Our target was a ubiquitin-like domain-containing protein from the green algal order Sphaeropleales. Its binding site was a patch of strands and loops, with hydrophobic side chains lying beside positively charged ones. We began with a helical minibinder of 67 residues, which met that patch through its first and third helices.

Target sequence: MIQLRLRHPNGDIGPFEVVESLTISQVKEVTFSQWPTEGPLSKENPTSASELRILCAGKFLENGKQLKDYRKEMGDPDAGAVVTMHVLVRPAAAGKAAAKDADDAAKQKSGCGCVIC

Starting binder: SMTFADLGMTKEEIIEILEYFRTFLKIQFAGQPEAIRMVKEIERVLRSGSDEELIRAYLLGKPIVLQ

The two are predicted to dock like this:
């Protein structure tokens, strides 16, 4: 378990506790579910988790990969460490070319594979 | 010289990150002379920079914005 803090120019989200086996898609779902409804960051309100892009160590993280696949980028964190990443909000229409692995908007509710898989 | 492939990134990804750096510097470092200079350089590079200049701007901004 690590603690994940997502930095944005208008404010931070988290930290929140995550297991490293989460996929990047699942991290986006958690981040979206915790998006603030007030303050400067609420003005960047994404319409779905798929509009989020996560940067770690200057690289965009791929939806199908797991956090543990990026341990080097995270600096090989100890258990319970706070890992800081960056999050961007990118409307699906504007980001179509770069979002080759984009998930369907219907997946933004945290139900994808977490019970059965 | 370094290429986009050497970084494992596309040109489009570098451009997107540079736009993020610009926004981050404008908001989080507002009014600081160093940030103003960096924003101007990033804007120049986004407008008319070579691939090498894009990569260099990314590498310079990374430790400042993406600790």
């Amino acid at each position: 378990m690590i603690q994940l803090r997502l930095r944005h120019p208008n404010g931070d989200i988290g930290p929140f506790e995550v297991v490293e086996s989460l996929t990047i898609s699942q991290v986006k779902e958690v981040t979206f579910s915790q998006w603030p409804t007030e303050g400067p960051l609420s003005k960047e309100n994404p319409t779905s988790a798929s509009e989020l892009r996560i940067l770690c160590a200057g690289k965009f993280l791929e939806n199908g990969k797991q956090l543990k696949d990026y341990r080097k980028e995270m600096g090989d964190p100890d258990a319970g460490a706070v890992v800081t990443m960056h999050v961007l909000v990118r409307p699906a229409a504007a980001g179509k070319a770069a979002a080759k692995d984009a998930d369907d908007a219907a997946k933004q509710k945290s139900g994808c594979g977490c019970v059965i898989c | 010289s370094m290429t986009f492939a050497d970084l494992g990134m596309t040109k489009e990804e570098i451009i997107e990150i540079l736009e993020y750096f610009r926004t981050f510097l404008k908001i989080q470092f507002a009014g600081q002379p160093e940030a103003i200079r960096m924003v101007k350089e990033i804007e120049r590079v986004l407008r008319s920079g070579s691939d090498e200049e894009l990569i260099r701007a990314y590498l310079l901004g990374k430790p400042i914005v993406l600790q």

Every structure and effect here was computed, by predicting complexes and comparing their interfaces, and none was measured. At each step, mutations were made in the best design so far, which we will call the parent sequence.

## Step 1: I17R and Q67F

What I17R and Q67F did to predicted binding was weaken it severely. The binder's Ile17, in the first helix, had rested on the target's Leu55 and Phe60, while its terminal Gln67 only grazed the target's Arg7. The variant had no reliable placement. A charge on that hydrophobic patch may have been costly, but the mutations were not tested separately.

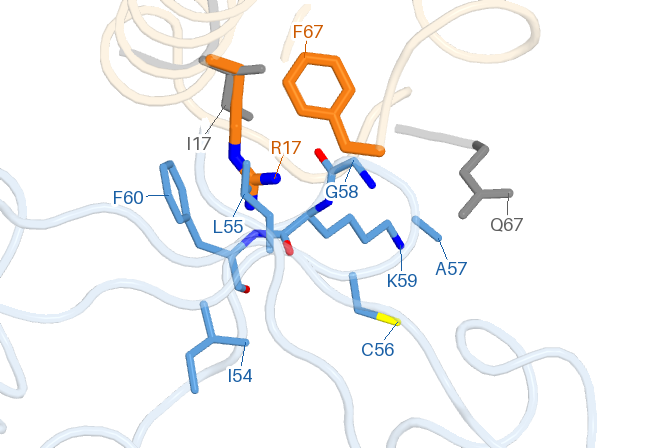
I17R and Q67F, overlaid on the parent's pose near the target's Leu55 and Phe60, with old side chains gray, new ones orange and target residues blue. Each close-up shows one of several predicted models, with close polar atoms joined by dashes; some don't hold up in repeat predictions, and the text doesn't count them.

## Step 2: E16G

Per the model, E16G probably lowered affinity a great deal. The binder's Glu16 had formed salt bridges with the target's Arg53 and Arg90 and leaned on Phe60. With glycine, no dependable complex emerged, plausibly because it offers no charge and also destabilizes helices.

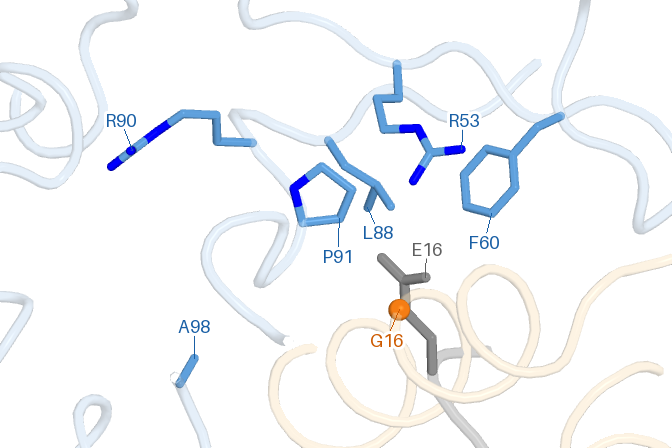
E16G with the target's Arg53, Phe60 and Arg90.

## Step 3: F24R and K62Y

Together, F24R and K62Y sharply weakened predicted affinity. The binder's Phe24 had lain against the target's Arg7, Pro9 and His86, and Lys62, in the third helix, against the target's Gly58. The model could not place this variant confidently, and either mutation could have been responsible.

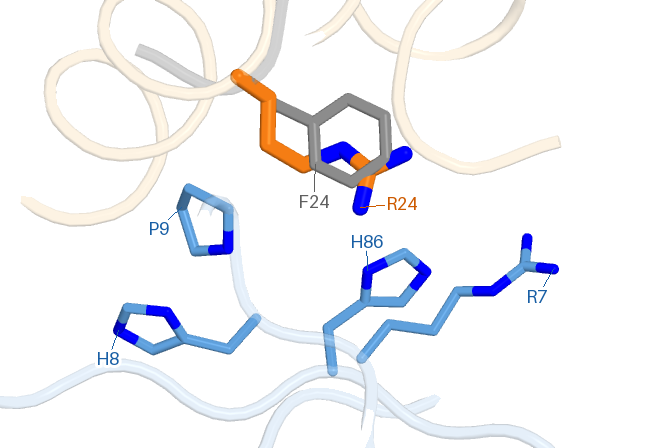
F24R with the target's Arg7, Pro9 and His86.

## Step 4: E16Q and L66Q

After E16Q and L66Q, the computed affinity was lower. The binder's Gln16 hydrogen-bonded to the target's Arg53, but being neutral, it could not replace the salt bridges. Near the end of the third helix, Leu66 had packed against the target's Leu55 and His86, whereas Gln66 only skimmed the surface. Both losses may have contributed.

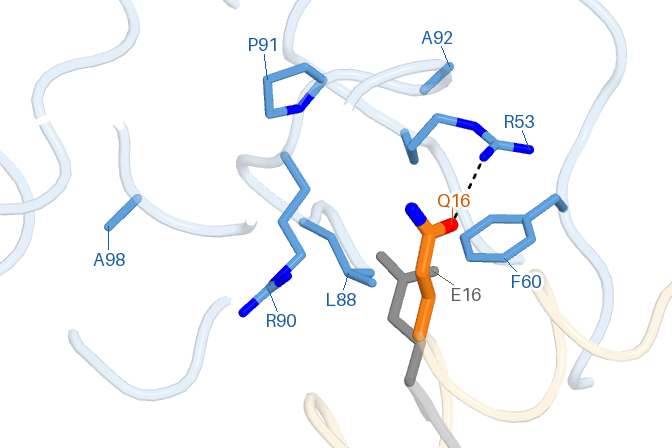
E16Q with the target's Arg53, Phe60 and Arg90.

## Step 5: Y20Q

Y20Q rendered the binder far less sticky in the prediction. Its Tyr20 had nestled among the target's Pro9, His86 and Leu88, hydrogen-bonding to His86 and the backbone of Arg7. With glutamine, the pose became uncertain, suggesting that a polar group could not do this job without the ring's bulk and reach.

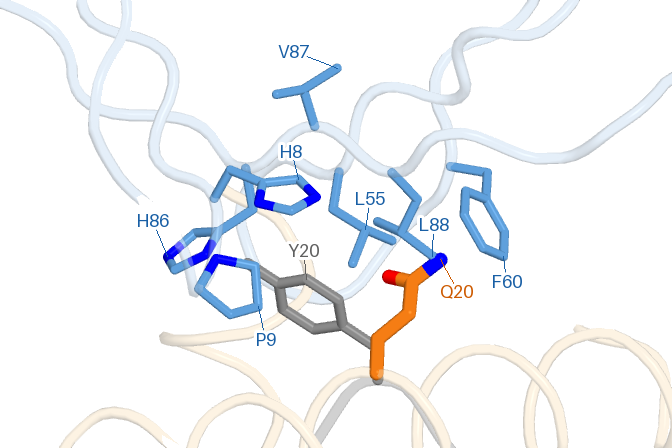
Y20Q, overlaid on the parent's pose near the target's Pro9, His86 and Leu88.

## Step 6: M9K

What M9K did to modelled binding was weaken it greatly, leaving no trustworthy pose. The binder's Met9, in a loop, had only brushed the target's Gly58 and Lys59, so lost contacts hardly explain this. Repulsion from Lys59 is one possibility. Through all of this, the starting binder remained the parent sequence.

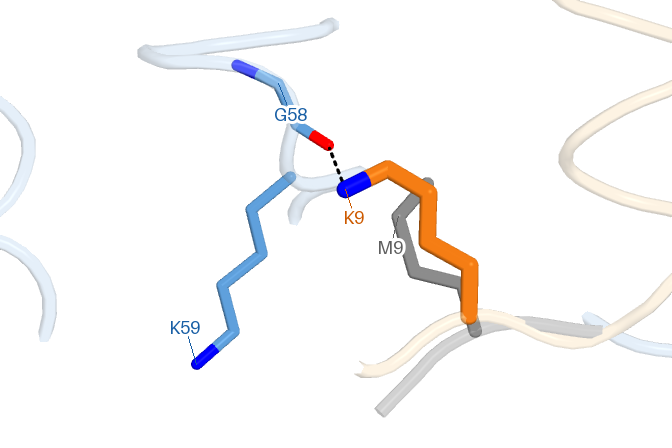
M9K with the target's Gly58 and Lys59.

## Step 7: E13D and I27R

Per the model, E13D and I27R probably boosted affinity. Both lay in the binder's first helix. Asp13 kept glutamate's contact with the target's Phe60 and added a salt bridge to Arg53. Arg27 kept isoleucine's contact with the target's Pro9, and reached on to a hydrogen bond with Asn10 and a salt bridge with Glu44. The binder's Phe24 also picked up the target's His8.

Each new side chain had found an opposite charge, though we cannot divide the credit. This became the parent sequence.

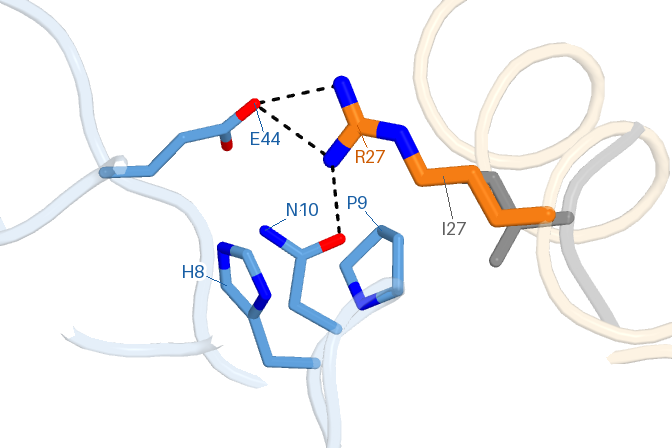
I27R with the target's Pro9, Asn10 and Glu44.

## Step 8: A30P

A30P left predicted affinity essentially as it was. Neither alanine nor proline in this binder loop made lasting contact with the target, and the mutation was not kept.

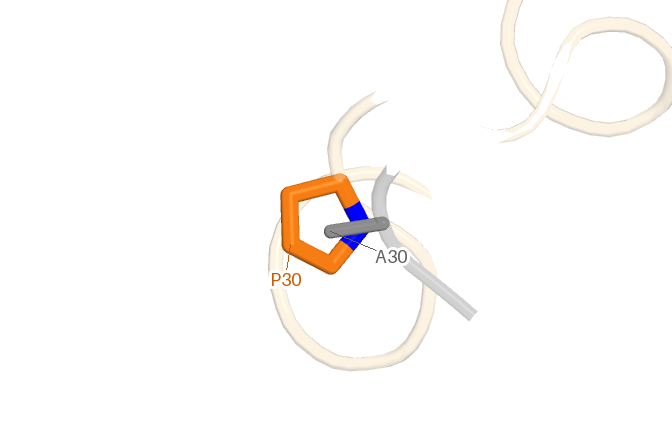
A30P, with no target residue near enough to be drawn.

## Step 9: E16L and R27H

After E16L and R27H, the expected affinity was much lower. The binder's Leu16 gave up the salt bridges to the target's Arg53 and Arg90. His27 still reached the target's Pro9 and Asn10 but made no bridge to Glu44, and the binder's Phe24 lost touch with the target's His8 and His86. Removing charge pairs at both sites was the likely cost.

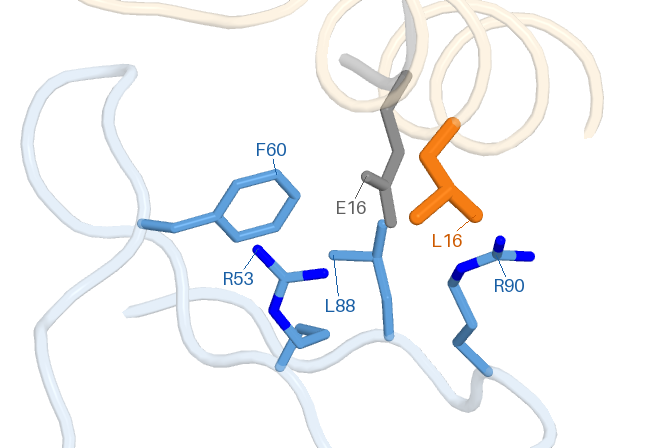
E16L with the target's Arg53, Phe60 and Arg90.

## Step 10: L66D

L66D rendered the binder far stickier in the prediction. Leucine's packing on the target's Leu55 and His86 gave way to a hydrogen bond from aspartate to His86. The binder's Tyr20 now also touched the target's Leu55, while Arg27 stopped packing against Asn10 but kept its hydrogen bond. Apparently a short, well-placed acceptor suited this spot better than a hydrophobic group. This became the parent sequence.

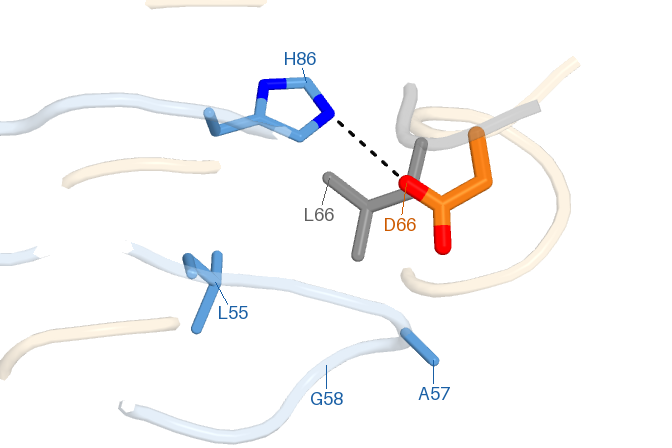
L66D with the target's Leu55 and His86.

## Step 11: I17S and R27L

What I17S and R27L did to computed binding was weaken it drastically, and no convincing complex formed. In the binder, serine probably covered too little of the target's Leu55 and Phe60, and leucine could offer nothing polar to Asn10 or Glu44. Their separate effects remained unknown.

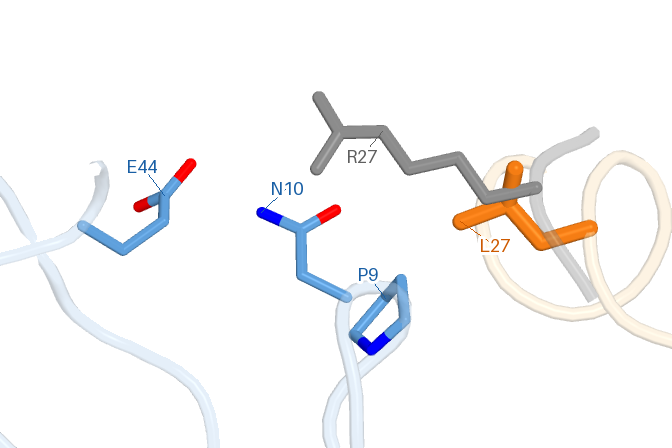
R27L with the target's Pro9, Asn10 and Glu44.

## Step 12: F21Y and D66F

Per the model, F21Y and D66F probably lowered affinity substantially. The binder's Phe21 had just grazed the target's Leu55, and Tyr21 made no stable contact. Phe66 spread over the target's Leu55, Ala57, Gly58 and His86, and the binder's Val65 gained a backbone hydrogen bond to His86. But aspartate's hydrogen bond was gone, as were contacts from the binder's Phe24 and Lys62. Covering more surface at position 66 did not seem to compensate.

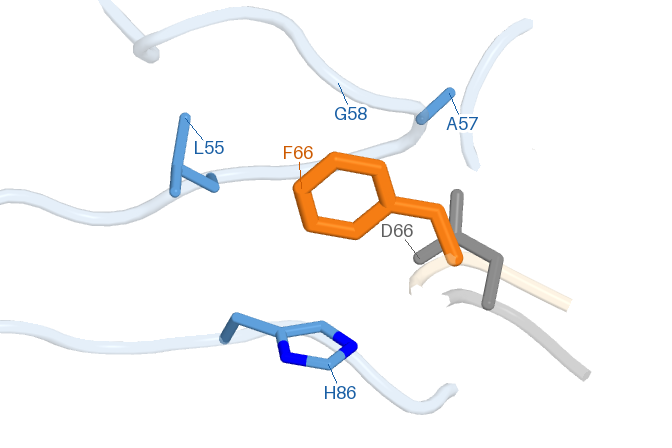
D66F with the target's Leu55, Ala57, Gly58 and His86.

## Step 13: Q28N and D66E

Q28N with D66E weakened predicted affinity. The binder's Asn28 preserved glutamine's hydrogen bond to the target's Pro9 backbone. The longer Glu66 bonded to the target's Gly58 backbone instead of His86. This hinted that reach mattered at position 66 beyond charge, although Q28N may have contributed.

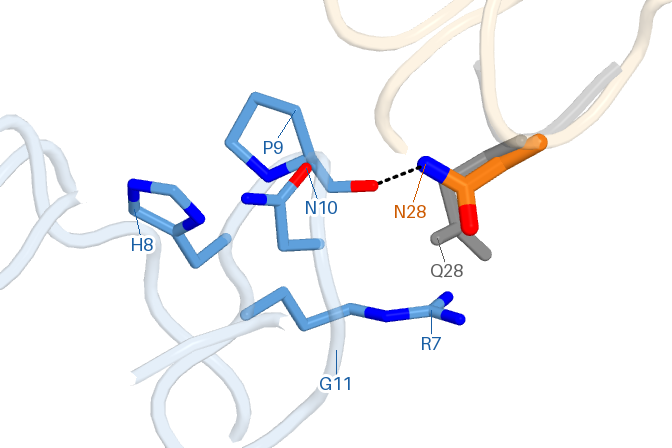
Q28N with the target's Pro9 and its neighbors.

## Step 14: L7M

After L7M, the modelled affinity was about the same. The binder's Leu7, in a loop, had scarcely met the target's Lys59, and methionine made no persistent contact. Little was at stake, and the parent sequence stayed.

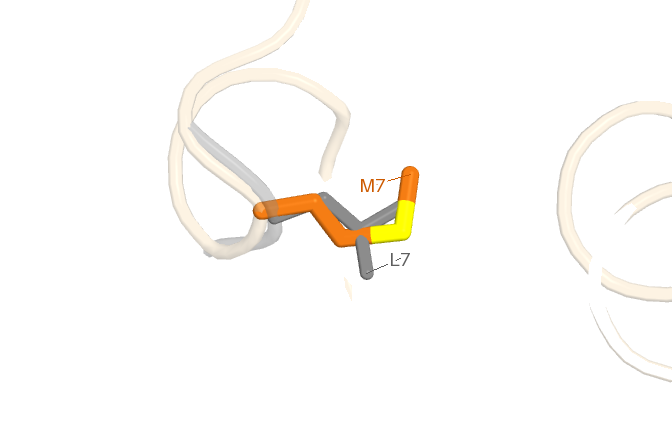
L7M, with no target residue close enough to be shown.

## Step 15: E16Y and Y20I

E16Y and Y20I rendered the binder much less sticky by prediction, with no settled pose. They removed the acid that had paired with the target's Arg53 and Arg90, and the tyrosine that had bonded to Arg7 and His86. Both binder positions had already proved sensitive when changed alone.

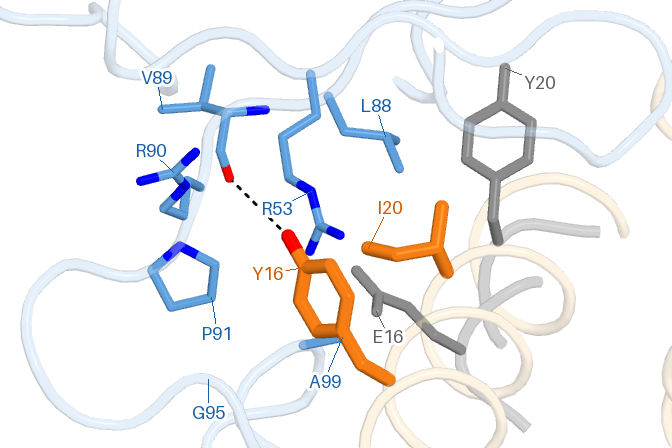
Y20I and E16Y with the target's Arg53, Leu88 and Arg90.

## Step 16: F21I and R27W

What F21I and R27W did to predicted binding was weaken it markedly. The binder's Ile21 made no steady contact, and Trp27 kept the target's Pro9 but lost Asn10 and Glu44. Elsewhere, the binder's Val65 gained packing, but Phe24 left the target's Arg7 and Asp66 lost its bond to His86. The lost polar contacts seemed to outweigh the new packing.

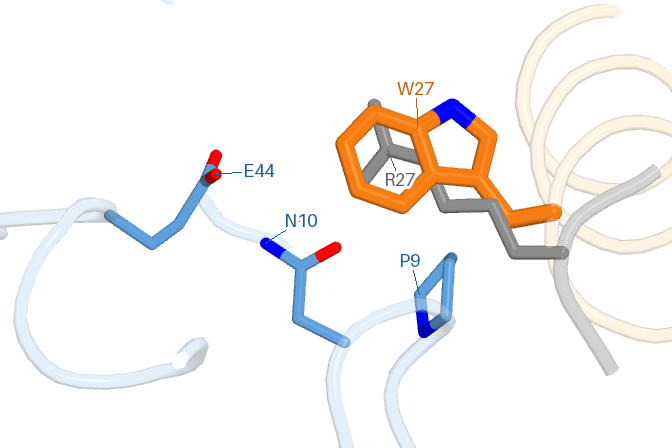
R27W with the target's Pro9, Asn10 and Glu44.

## Step 17: M9Q and F21Y

Per the model, M9Q and F21Y probably raised affinity. Where the binder's Met9 had brushed the target's Gly58, Gln9 hydrogen-bonded to its backbone. Tyr21 lightly touched the target's Leu55 and Gly58, and the binder's Lys62 gained contact with the target's Ala57. The hydrogen bond was a plausible source of the gain, but neither mutation was tested alone. Both were kept.

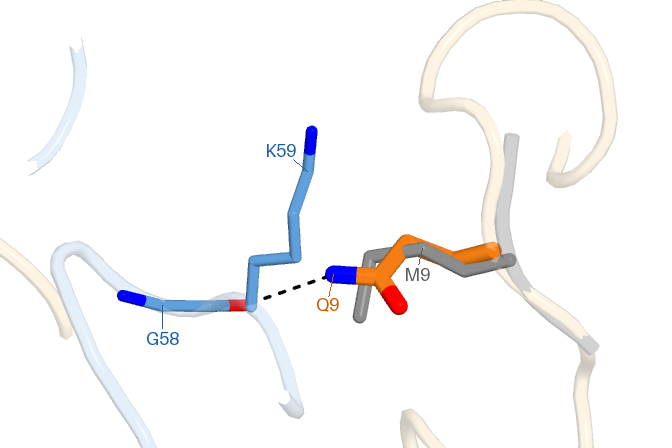
M9Q with the target's Gly58 and Lys59.

## What the predictions favored

That variant was the best overall, carrying M9Q, E13D, F21Y, I27R and L66D. Its interface was modelled with confidence, and its predicted binding was far better than at the start.

Final binder: SMTFADLGQTKEDIIEILEYYRTFLKRQFAGQPEAIRMVKEIERVLRSGSDEELIRAYLLGKPIVDQ

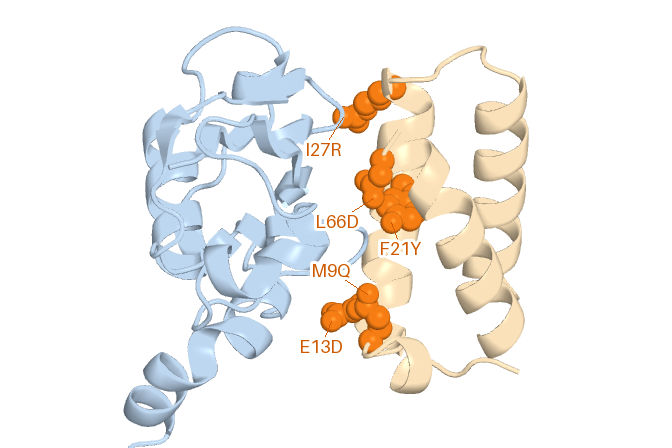
The final complex, with the target pale blue, the binder pale orange and side chains that differ from the start as orange spheres.

The predictions favored a hydrophobic center on the binder: Ile17 on the target's Leu55 and Phe60, Tyr20 hydrogen-bonding to His86 and the Arg7 backbone, and Phe24 against Pro9. Around it, they favored matched charges, with the binder's Asp13 and Glu16 facing the target's Arg53, Glu16 also meeting Arg90, and Arg27 reaching Glu44 and Asn10. At the edges, they favored a short aspartate at binder position 66 for the target's His86 and, less certainly, glutamine at position 9 for the Gly58 backbone.

They disfavored losing the binder's Glu16 or Tyr20, or putting lysine at position 9. On the evidence of paired mutations only, they also argued against polar replacements at positions 17 and 24, giving up Arg27, and larger side chains in place of Asp66.